# Reading the interface between a minibinder and an N-acetyltransferase

The target is an N-acetyltransferase from Betaproteobacteria, or possibly one domain of it. Its binding site combines a helix rich in positive charge, an adjoining glycine-rich loop, and a patch of aromatic and aliphatic side chains.

Target sequence: MSLHCEIRPATRDDIATIADLADRIWRTHYPGIIPAEQIDYMLAQRYSHAALLAQIEAADQWFDLALIDGKPAGFAQYYRSAPDEIKLDKLYLLPELHGKGYGSRLIYHVKKQARQLGGKTLILSVNKHNKKAISAYQHSGFVIRDSVMIDIGGGFVMDDYVMAKTL

The binder is a 68-residue helical miniprotein ending in a loop, here called the tail.

Starting design: SSPYSAEELEDILSDLPSEEEKKELKKAIKEGYKKSEGMSEEEREKYLQEYLAKEISKHHPYWDYLII

Here is the predicted structure of the unmutated complex.
Amino acid sequence: MSLHCEIRPATRDDIATIADLADRIWRTHYPGIIPAEQIDYMLAQRYSHAALLAQIEAADQWFDLALIDGKPAGFAQYYRSAPDEIKLDKLYLLPELHGKGYGSRLIYHVKKQARQLGGKTLILSVNKHNKKAISAYQHSGFVIRDSVMIDIGGGFVMDDYVMAKTL
Amino acid sequence: SSPYSAEELEDILSDLPSEEEKKELKKAIKEGYKKSEGMSEEEREKYLQEYLAKEISKHHPYWDYLII
């Protein structure tokens, strides 16, 4: 069945929807990449109502919801990390919607928004063990620029590559 | 009308790693537009959305982007 894809700014009315999407996506994708306890911790910290409200209403952050035929499908969140640099902090799509071109639509939207914000570079952080995502980003012109370890609290660290793409 | 703008399609093509993949996708795009010429505007948009999404996904497996 052919389905319409819409990408729009998220509002506070979308918070419950985004939290549900994150829970479903994270619990499908992150087992085997980060520990189960870390998944629980990060979902509670990053996707609580208060955390999402702060991100959605922040003047310097962009949070977009993707809908397919009116149904929530995924989301992206990005912000300025340096004068000419935009960080893509969240990029997620329901796994049942993979392989249908919606990811390309979402990343194109992010790149267009980043260019309109004056971004010359788009960066992201990706767990070093998330080999599938790293391969997809490299196929799309991202290169590994740095390696970082981030203390995220709760006794957990993120051991990530920072990947960069010229816009 | 197409669900993908010319600018969007060019951006998608520019991300492909080889000229061979670009040529393959360009050919597939042209074929989709040709096959849909006789459709109503609404039918054509629906057809092209599904057709182009399928052809693009063969070359761009972005759908597993998970950022930590």
């Amino acid at each position: 069945m052919s389905l319409h894809c819409e990408i729009r700014p998220a509002t506070r009315d979308d918070i419950a929807t985004i939290a549900d999407l994150a829970d479903r996506i994270w619990r499908t994708h992150y087992p085997g990449i980060i520990p189960a306890e870390q998944i629980d911790y990060m979902l509670a910290q990053r996707y609580s109502h208060a955390a999402l409200l702060a991100q959605i209403e922040a003047a310097d952050q962009w949070f977009d919801l993707a809908l397919i035929d009116g149904k929530p499908a995924g989301f992206a969140q990005y912000y300025r990390s340096a004068p000419d640099e935009i960080k893509l902090d969240k990029l997620y799509l329901l796994p049942e919607l993979h392989g249908k071109g919606y990811g390309s639509r979402l990343i194109y939207h992010v790149k267009k928004q980043a260019r309109q914000l004056g971004g010359k570079t788009l960066i992201l952080s990706v767990n070093k063990h998330n080999k599938k995502a790293i391969s997809a980003y490299q196929h799309s012109g991202f290169v590994i620029r740095d390696s970082v370890m981030i203390d995220i609290g709760g006794g957990f660290v993120m051991d990530d590559y920072v990947m960069a793409k010229t816009l | 009308s197409s669900p993908y703008s010319a600018e969007e399609l060019e951006d998608i093509l520019s991300d492909l790693p080889s000229e061979e993949e670009k040529k393959e996708l360009k050919k597939a795009i042209k074929e989709g537009y040709k096959k849909s010429e006789g459709m109503s505007e609404e039918e054509r948009e629906k057809y092209l959305q599904e057709y182009l999404a399928k052809e693009i996904s063969k070359h761009h497996p972005y759908w597993d982007y998970l950022i930590i």

All structures and binding effects described here are predicted by computer, and none was measured in a laboratory. Each mutant is made from the best design so far and compared with it, and its changes are kept only if it ranks better. Changes always refer to binder residues.

## The tail and the third helix

Q: What happens when Y62E and I67E put two acids in the tail?

A: The mutant ranks about the same, so neither change is kept. The pose shifts, and position 62 leaves target G103 and I107 for A136 and H139, while hydrogen-bonding to target S140. Position 67 trades backbone hydrogen bonds with target Y30 and Y92 for a bond to H29. The new contacts may roughly offset the lost ones.

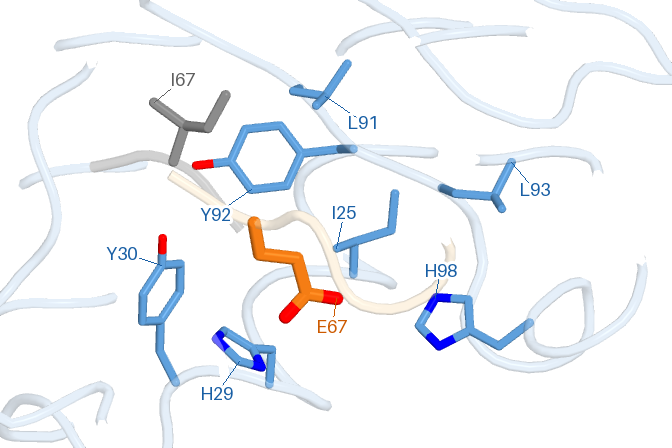
I67E near target H29, Y30 and Y92, with the old binder laid onto the new pose, the old side chain gray, the new one orange and target residues blue. Only one of the repeated predictions is pictured each time, with dashes for its possible hydrogen bonds; the description keeps to bonds found in a majority of the models.

Q: How does the design respond to P17T, in the loop after the first helix, with L66M in the tail?

A: The ranking hardly moves, and the starting design stays. T17 makes a backbone hydrogen bond with target H139, where proline rested. M66 remains against target Y92, but lies on L91 and Y137 where leucine met H29 and Y30. One hydrophobic fit seems to replace another.

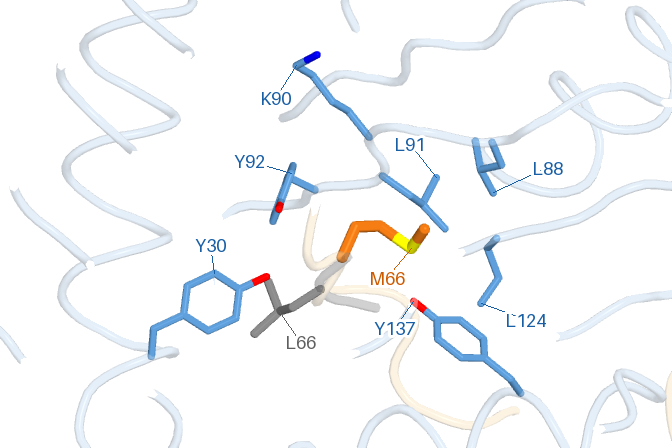
L66M among target Y30, L91, Y92 and Y137.

Q: What does A53Q do in the third helix?

A: It ranks better and is carried forward. Alanine only grazed target K100 and G101, whereas glutamine hydrogen-bonds to target S2, Y102 and the K100 backbone. Its longer, polar side chain probably reaches partners that a methyl group cannot. The pose also shifts, giving several tail residues new neighbours.

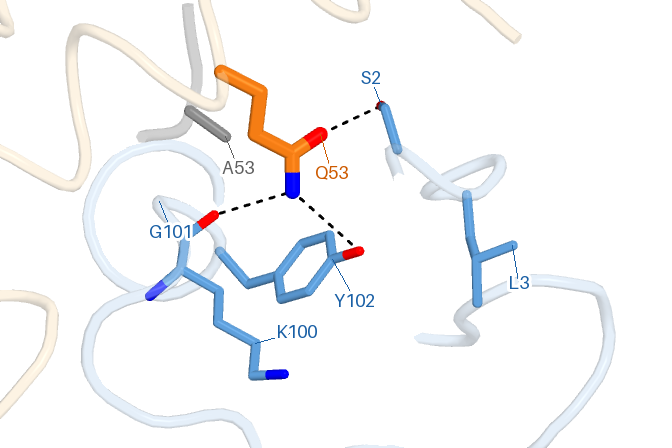
A53Q beside target S2, K100 and Y102.

Q: And what of Q53Y at the same position?

A: Tyrosine is inferior by the score, so Q53 stays. In a shifted pose, the ring lies against target G99 and K100 without any of glutamine's hydrogen bonds. This suggests that the amide matters more than bulk.

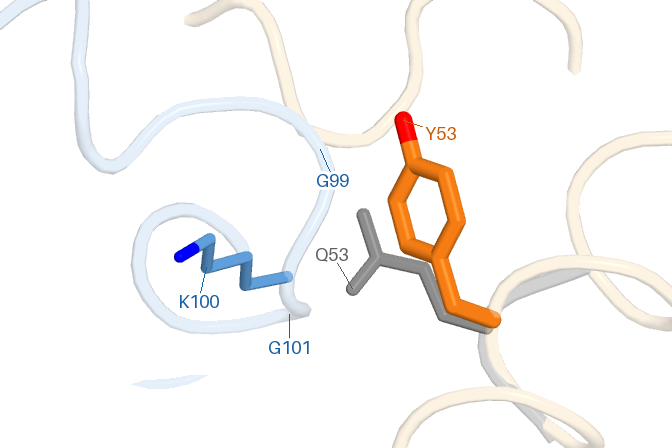
Q53Y near target G99, K100 and G101, with the old binder laid onto the new pose.

## The binder's two ends and the target's glycine-rich loop

Q: How does Y4P, in the opening loop, fare alongside Y65N in the tail?

A: The pair ranks far worse. Y4 had leaned on target R105, and Y65 on target H98 and G99. The mutant cannot be placed reliably on the target, so there are no new contacts to show which change is responsible.

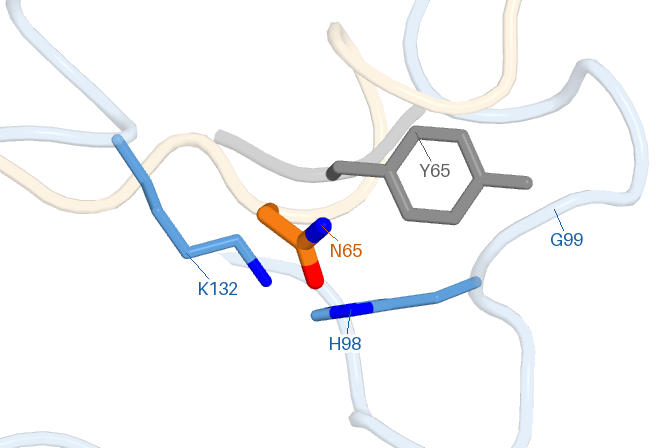
Y65N with target H98, G99 and K132.

Q: What follows from S2N in the opening loop and S57H in the third helix?

A: This mutant ranks worse. N2 hydrogen-bonds to target R105, as the serine's backbone did, and position 57 moves from target K100 to bond with the G99 backbone. Meanwhile, binder Q53 loses its bond to target Y102, a possible cost that cannot be assigned to either change.

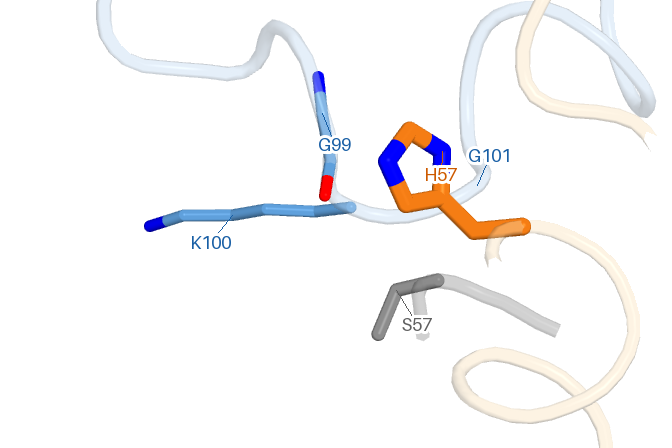
S57H beside target G99, K100 and G101.

Q: What is the effect of a smaller ring in the tail, W63F?

A: By the score, it is inferior. Tryptophan sat among target L91, I107, Y137 and F142. Phenylalanine retains only I107 of these and meets target G103 and S140 instead, so it probably fills this hydrophobic pocket less fully.

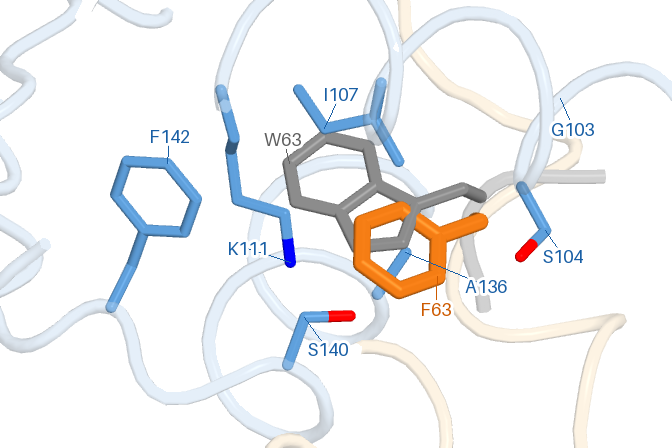
W63F with target G103, I107, S140 and F142.

Q: Where does replacing both tail tyrosines, through Y62L and Y65N, leave the design?

A: It ranks worse. L62 keeps target A136 but loses H139, and N65 only brushes target H98, where tyrosine covered H98 and G99. Lost aromatic surface is a plausible cause, though the share of each change is unclear.

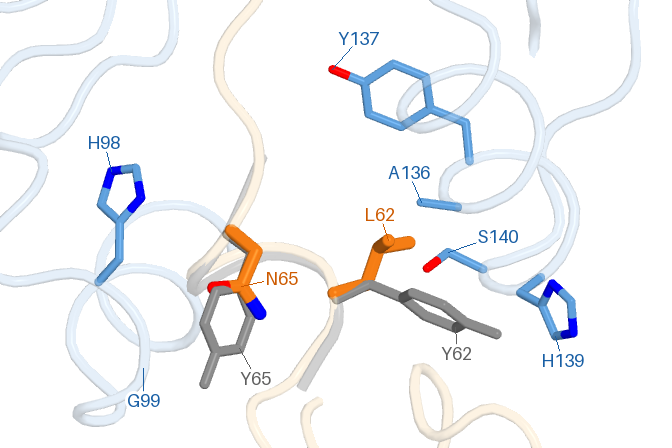
Y62L and Y65N with target H98, G99, A136 and H139.

Q: How do S57H and Y65N behave together?

A: They are inferior by the score to the best design so far. H57 bonds to the backbone of target G99 and touches G101, but N65 makes only faint contact with target H98 and K132. Binder Q53 again loses its bond to target Y102. The losses may outweigh the gains.

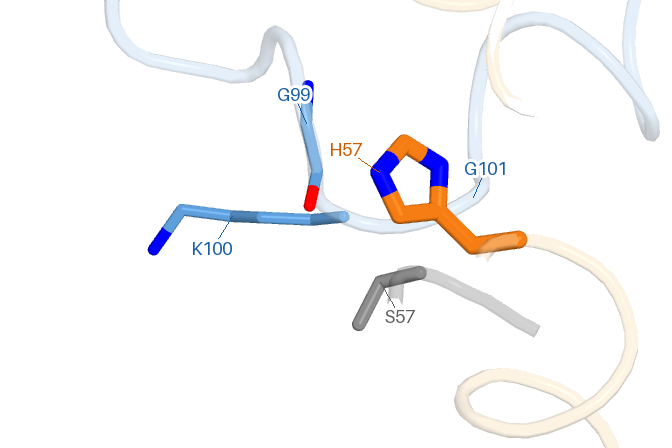
S57H next to target G99, K100 and G101.

Q: What does Y65N do by itself?

A: Alone, it ranks worse. Asparagine hydrogen-bonds to target H98 but gives up the ring's contact with H98 and G99. Here the change is isolated, and it suggests that a broad side chain serves this spot better than a small polar one.

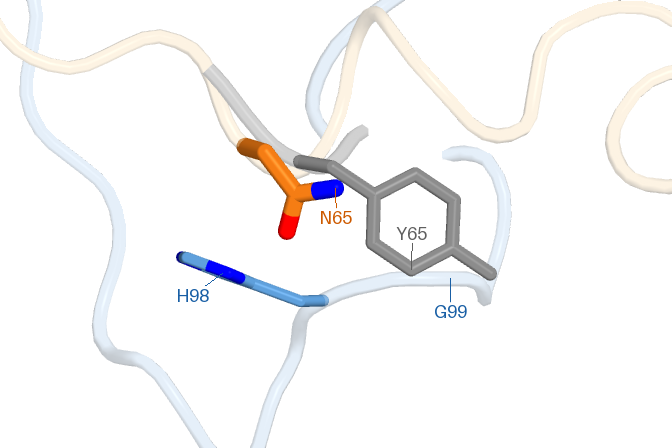
Y65N beside target H98 and G99.

Q: What happens when I67K adds a positive charge near the tail's tip?

A: The mutant ranks worse. Isoleucine nestled against target H29 and Y92, while lysine merely skims target residues including Y30, Y92 and D160. It forms no salt bridge, which may leave its charge uncompensated. The earlier glutamate here, in a mutant that held level, did find a hydrogen bond.

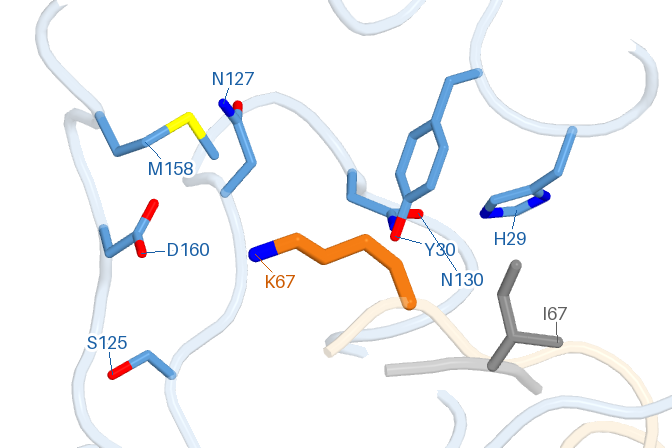
I67K among target H29, Y30, M158 and D160.

Q: How does an uncharged replacement, I67M, do together with Y65N?

A: The combination is inferior by the score. M67 only grazes target Y30 and Y92, and N65 is similarly loose near target A133 and Y137. Since Y65N ranks worse alone, methionine's own effect is uncertain.

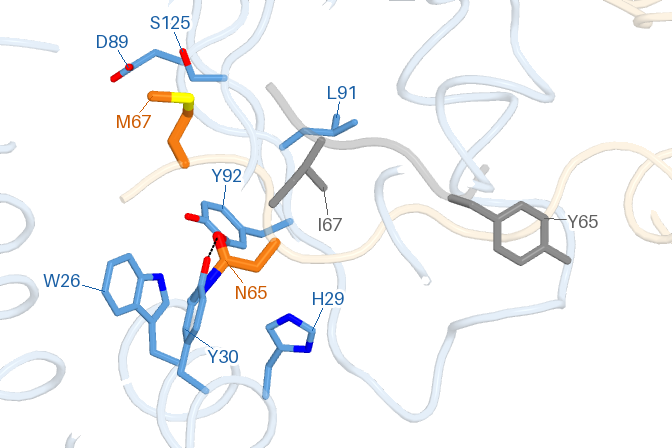
I67M and Y65N near target H29, Y30 and Y92, with the old binder laid onto the new pose.

## The target's charged helix and its surroundings

Q: What comes of E8M in the binder's first helix?

A: It ranks worse. Glutamate formed a salt bridge with target R105 and rested against Y108. Methionine touches both but cannot pair with the arginine's charge, which likely explains the drop. Binder Y4 also loses contact with target R105.

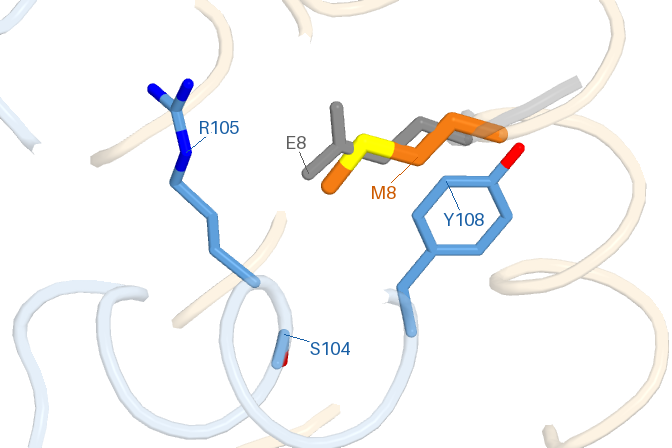
E8M beside target R105 and Y108.

Q: What if Y4P is paired with S57H?

A: The result is far inferior by the score. Y4 had contacted target R105, and S57 target K100. No dependable arrangement is predicted for the mutant, so contacts cannot explain the size of the fall.

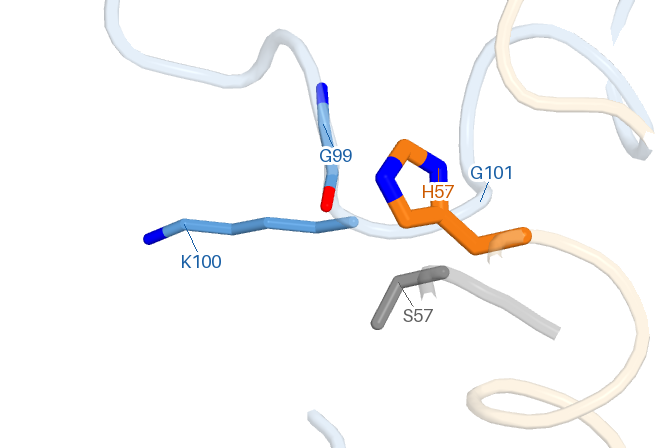
S57H with target G99, K100 and G101.

Q: How does a charge reversal in the first helix, E7K, combine with W63F?

A: This pair ranks far worse. E7 had hydrogen-bonded to target Y108 and W63 had occupied the hydrophobic pocket, but the mutant's placement is too uncertain to describe. W63F alone cost less, so lysine may add a penalty, perhaps through repulsion from the positive target helix.

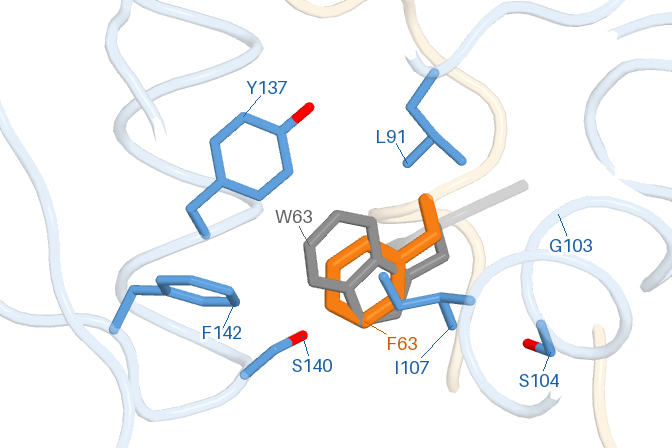
W63F among target L91, I107, Y137 and F142.

Q: What does E8Q do, keeping glutamate's shape without its charge?

A: Glutamine ranks worse. It stays against target Y108 but loses the salt bridge to R105, and binder Q53 loses its bonds to target K100 and Y102. Together with E8M, this points to the value of negative charge at position 8.

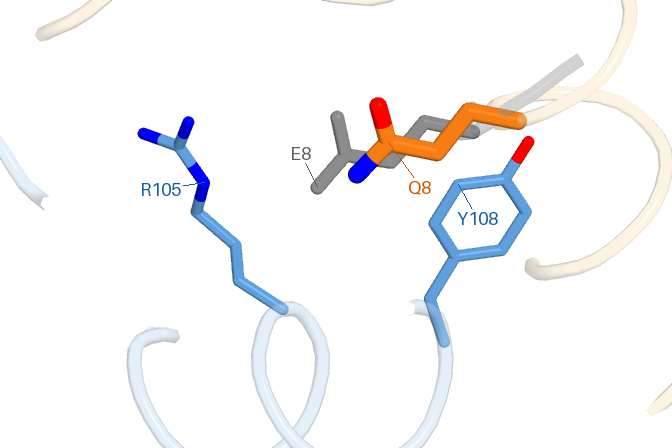
E8Q beside target R105 and Y108.

Q: What results from E7W in the first helix with P61H in the tail?

A: By the score, the mutant is far inferior. W7 loses glutamate's hydrogen bond and scarcely reaches target Y108. H61 finds no lasting partner, where proline brushed target S104, although binder H60 now bonds to that serine. The lost bond or a floppier tail could contribute, but neither change is isolated.

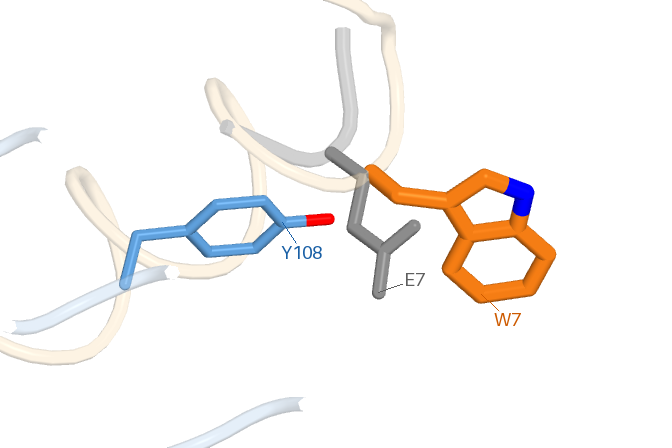
E7W beside target Y108.

Q: How does S57H fare with H60F at the start of the tail?

A: This mutant is superior by the score, and both changes join Q53. H57 spreads across target G99, K100 and G101, bonding to both glycine backbones. F60 rests against target H139, whereas H60 had no stable partner. Binder E8 also switches its salt bridge from target R105 to K112. Earlier mutants containing S57H ranked worse, so F60 may be important, but it is not tested alone.

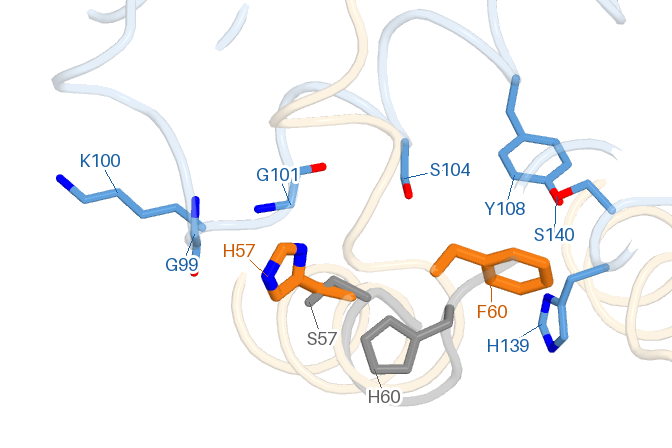
S57H and H60F with target G99, K100, G101 and H139, with the old binder laid onto the new pose.

Q: What do S2N and Y4P now do together in the opening loop?

A: They rank far better, and both are kept. Binder S2 had no lasting contact in the preceding design. N2 lies against target H4 and C5, bonds to the C5 backbone, and uses its own backbone to bond to target R105. P4 preserves contact with that arginine, and binder E8 regains its salt bridge to it.

Proline may stiffen the loop in a shape that suits N2. Both changes appeared earlier in inferior mutants, so their value seems to depend on each other or on the surrounding design.

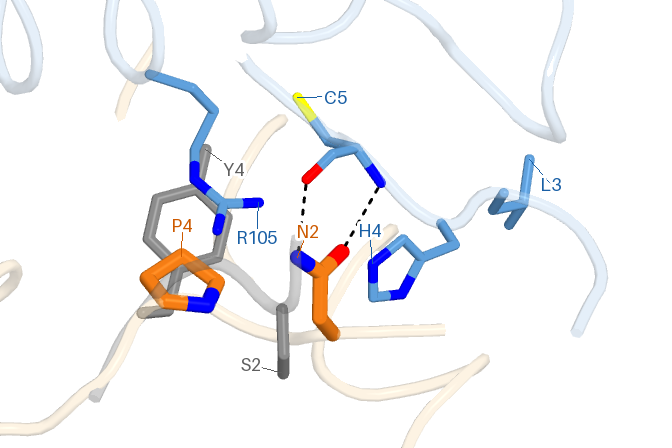
S2N and Y4P near target H4, C5 and R105, with the old binder laid onto the new pose.

## The whole interface

The best design overall carries S2N, Y4P, A53Q, S57H and H60F. It ranks far better than the start, and its interface is predicted with confidence.

Final design: SNPPSAEELEDILSDLPSEEEKKELKKAIKEGYKKSEGMSEEEREKYLQEYLQKEIHKHFPYWDYLII

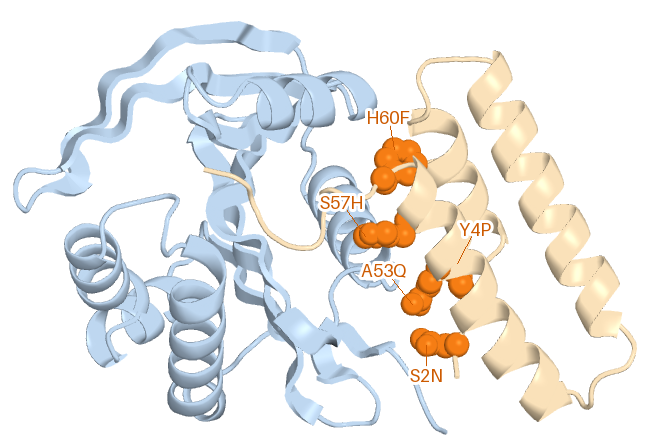
The final complex, with the target pale blue, the binder pale orange and side chains that differ from the start as orange spheres.

Along the target's charged helix, the predictions favor acids. Binder E8 pairs with target R105, and both neutral replacements rank worse. Binder D11 and D15 form salt bridges with target K111 and other basic residues, though neither is varied.

At the target's glycine-rich loop and N-terminal segment, the predictions favor polar side chains that can reach the backbone. Glutamine at binder position 53 has the clearest support. Binder H57 with F60, and N2 with P4, are supported only as pairs.

In the tail, they favor large rings and hydrophobic bulk: W63 against target I107, Y137 and F142, Y65 against target H98, and isoleucine over lysine at 67. They argue against shrinking W63 or Y65, putting tyrosine at 53 or neutralizing E8. Replacing binder E7 with lysine or tryptophan also looks unfavorable, although that evidence comes only from paired changes.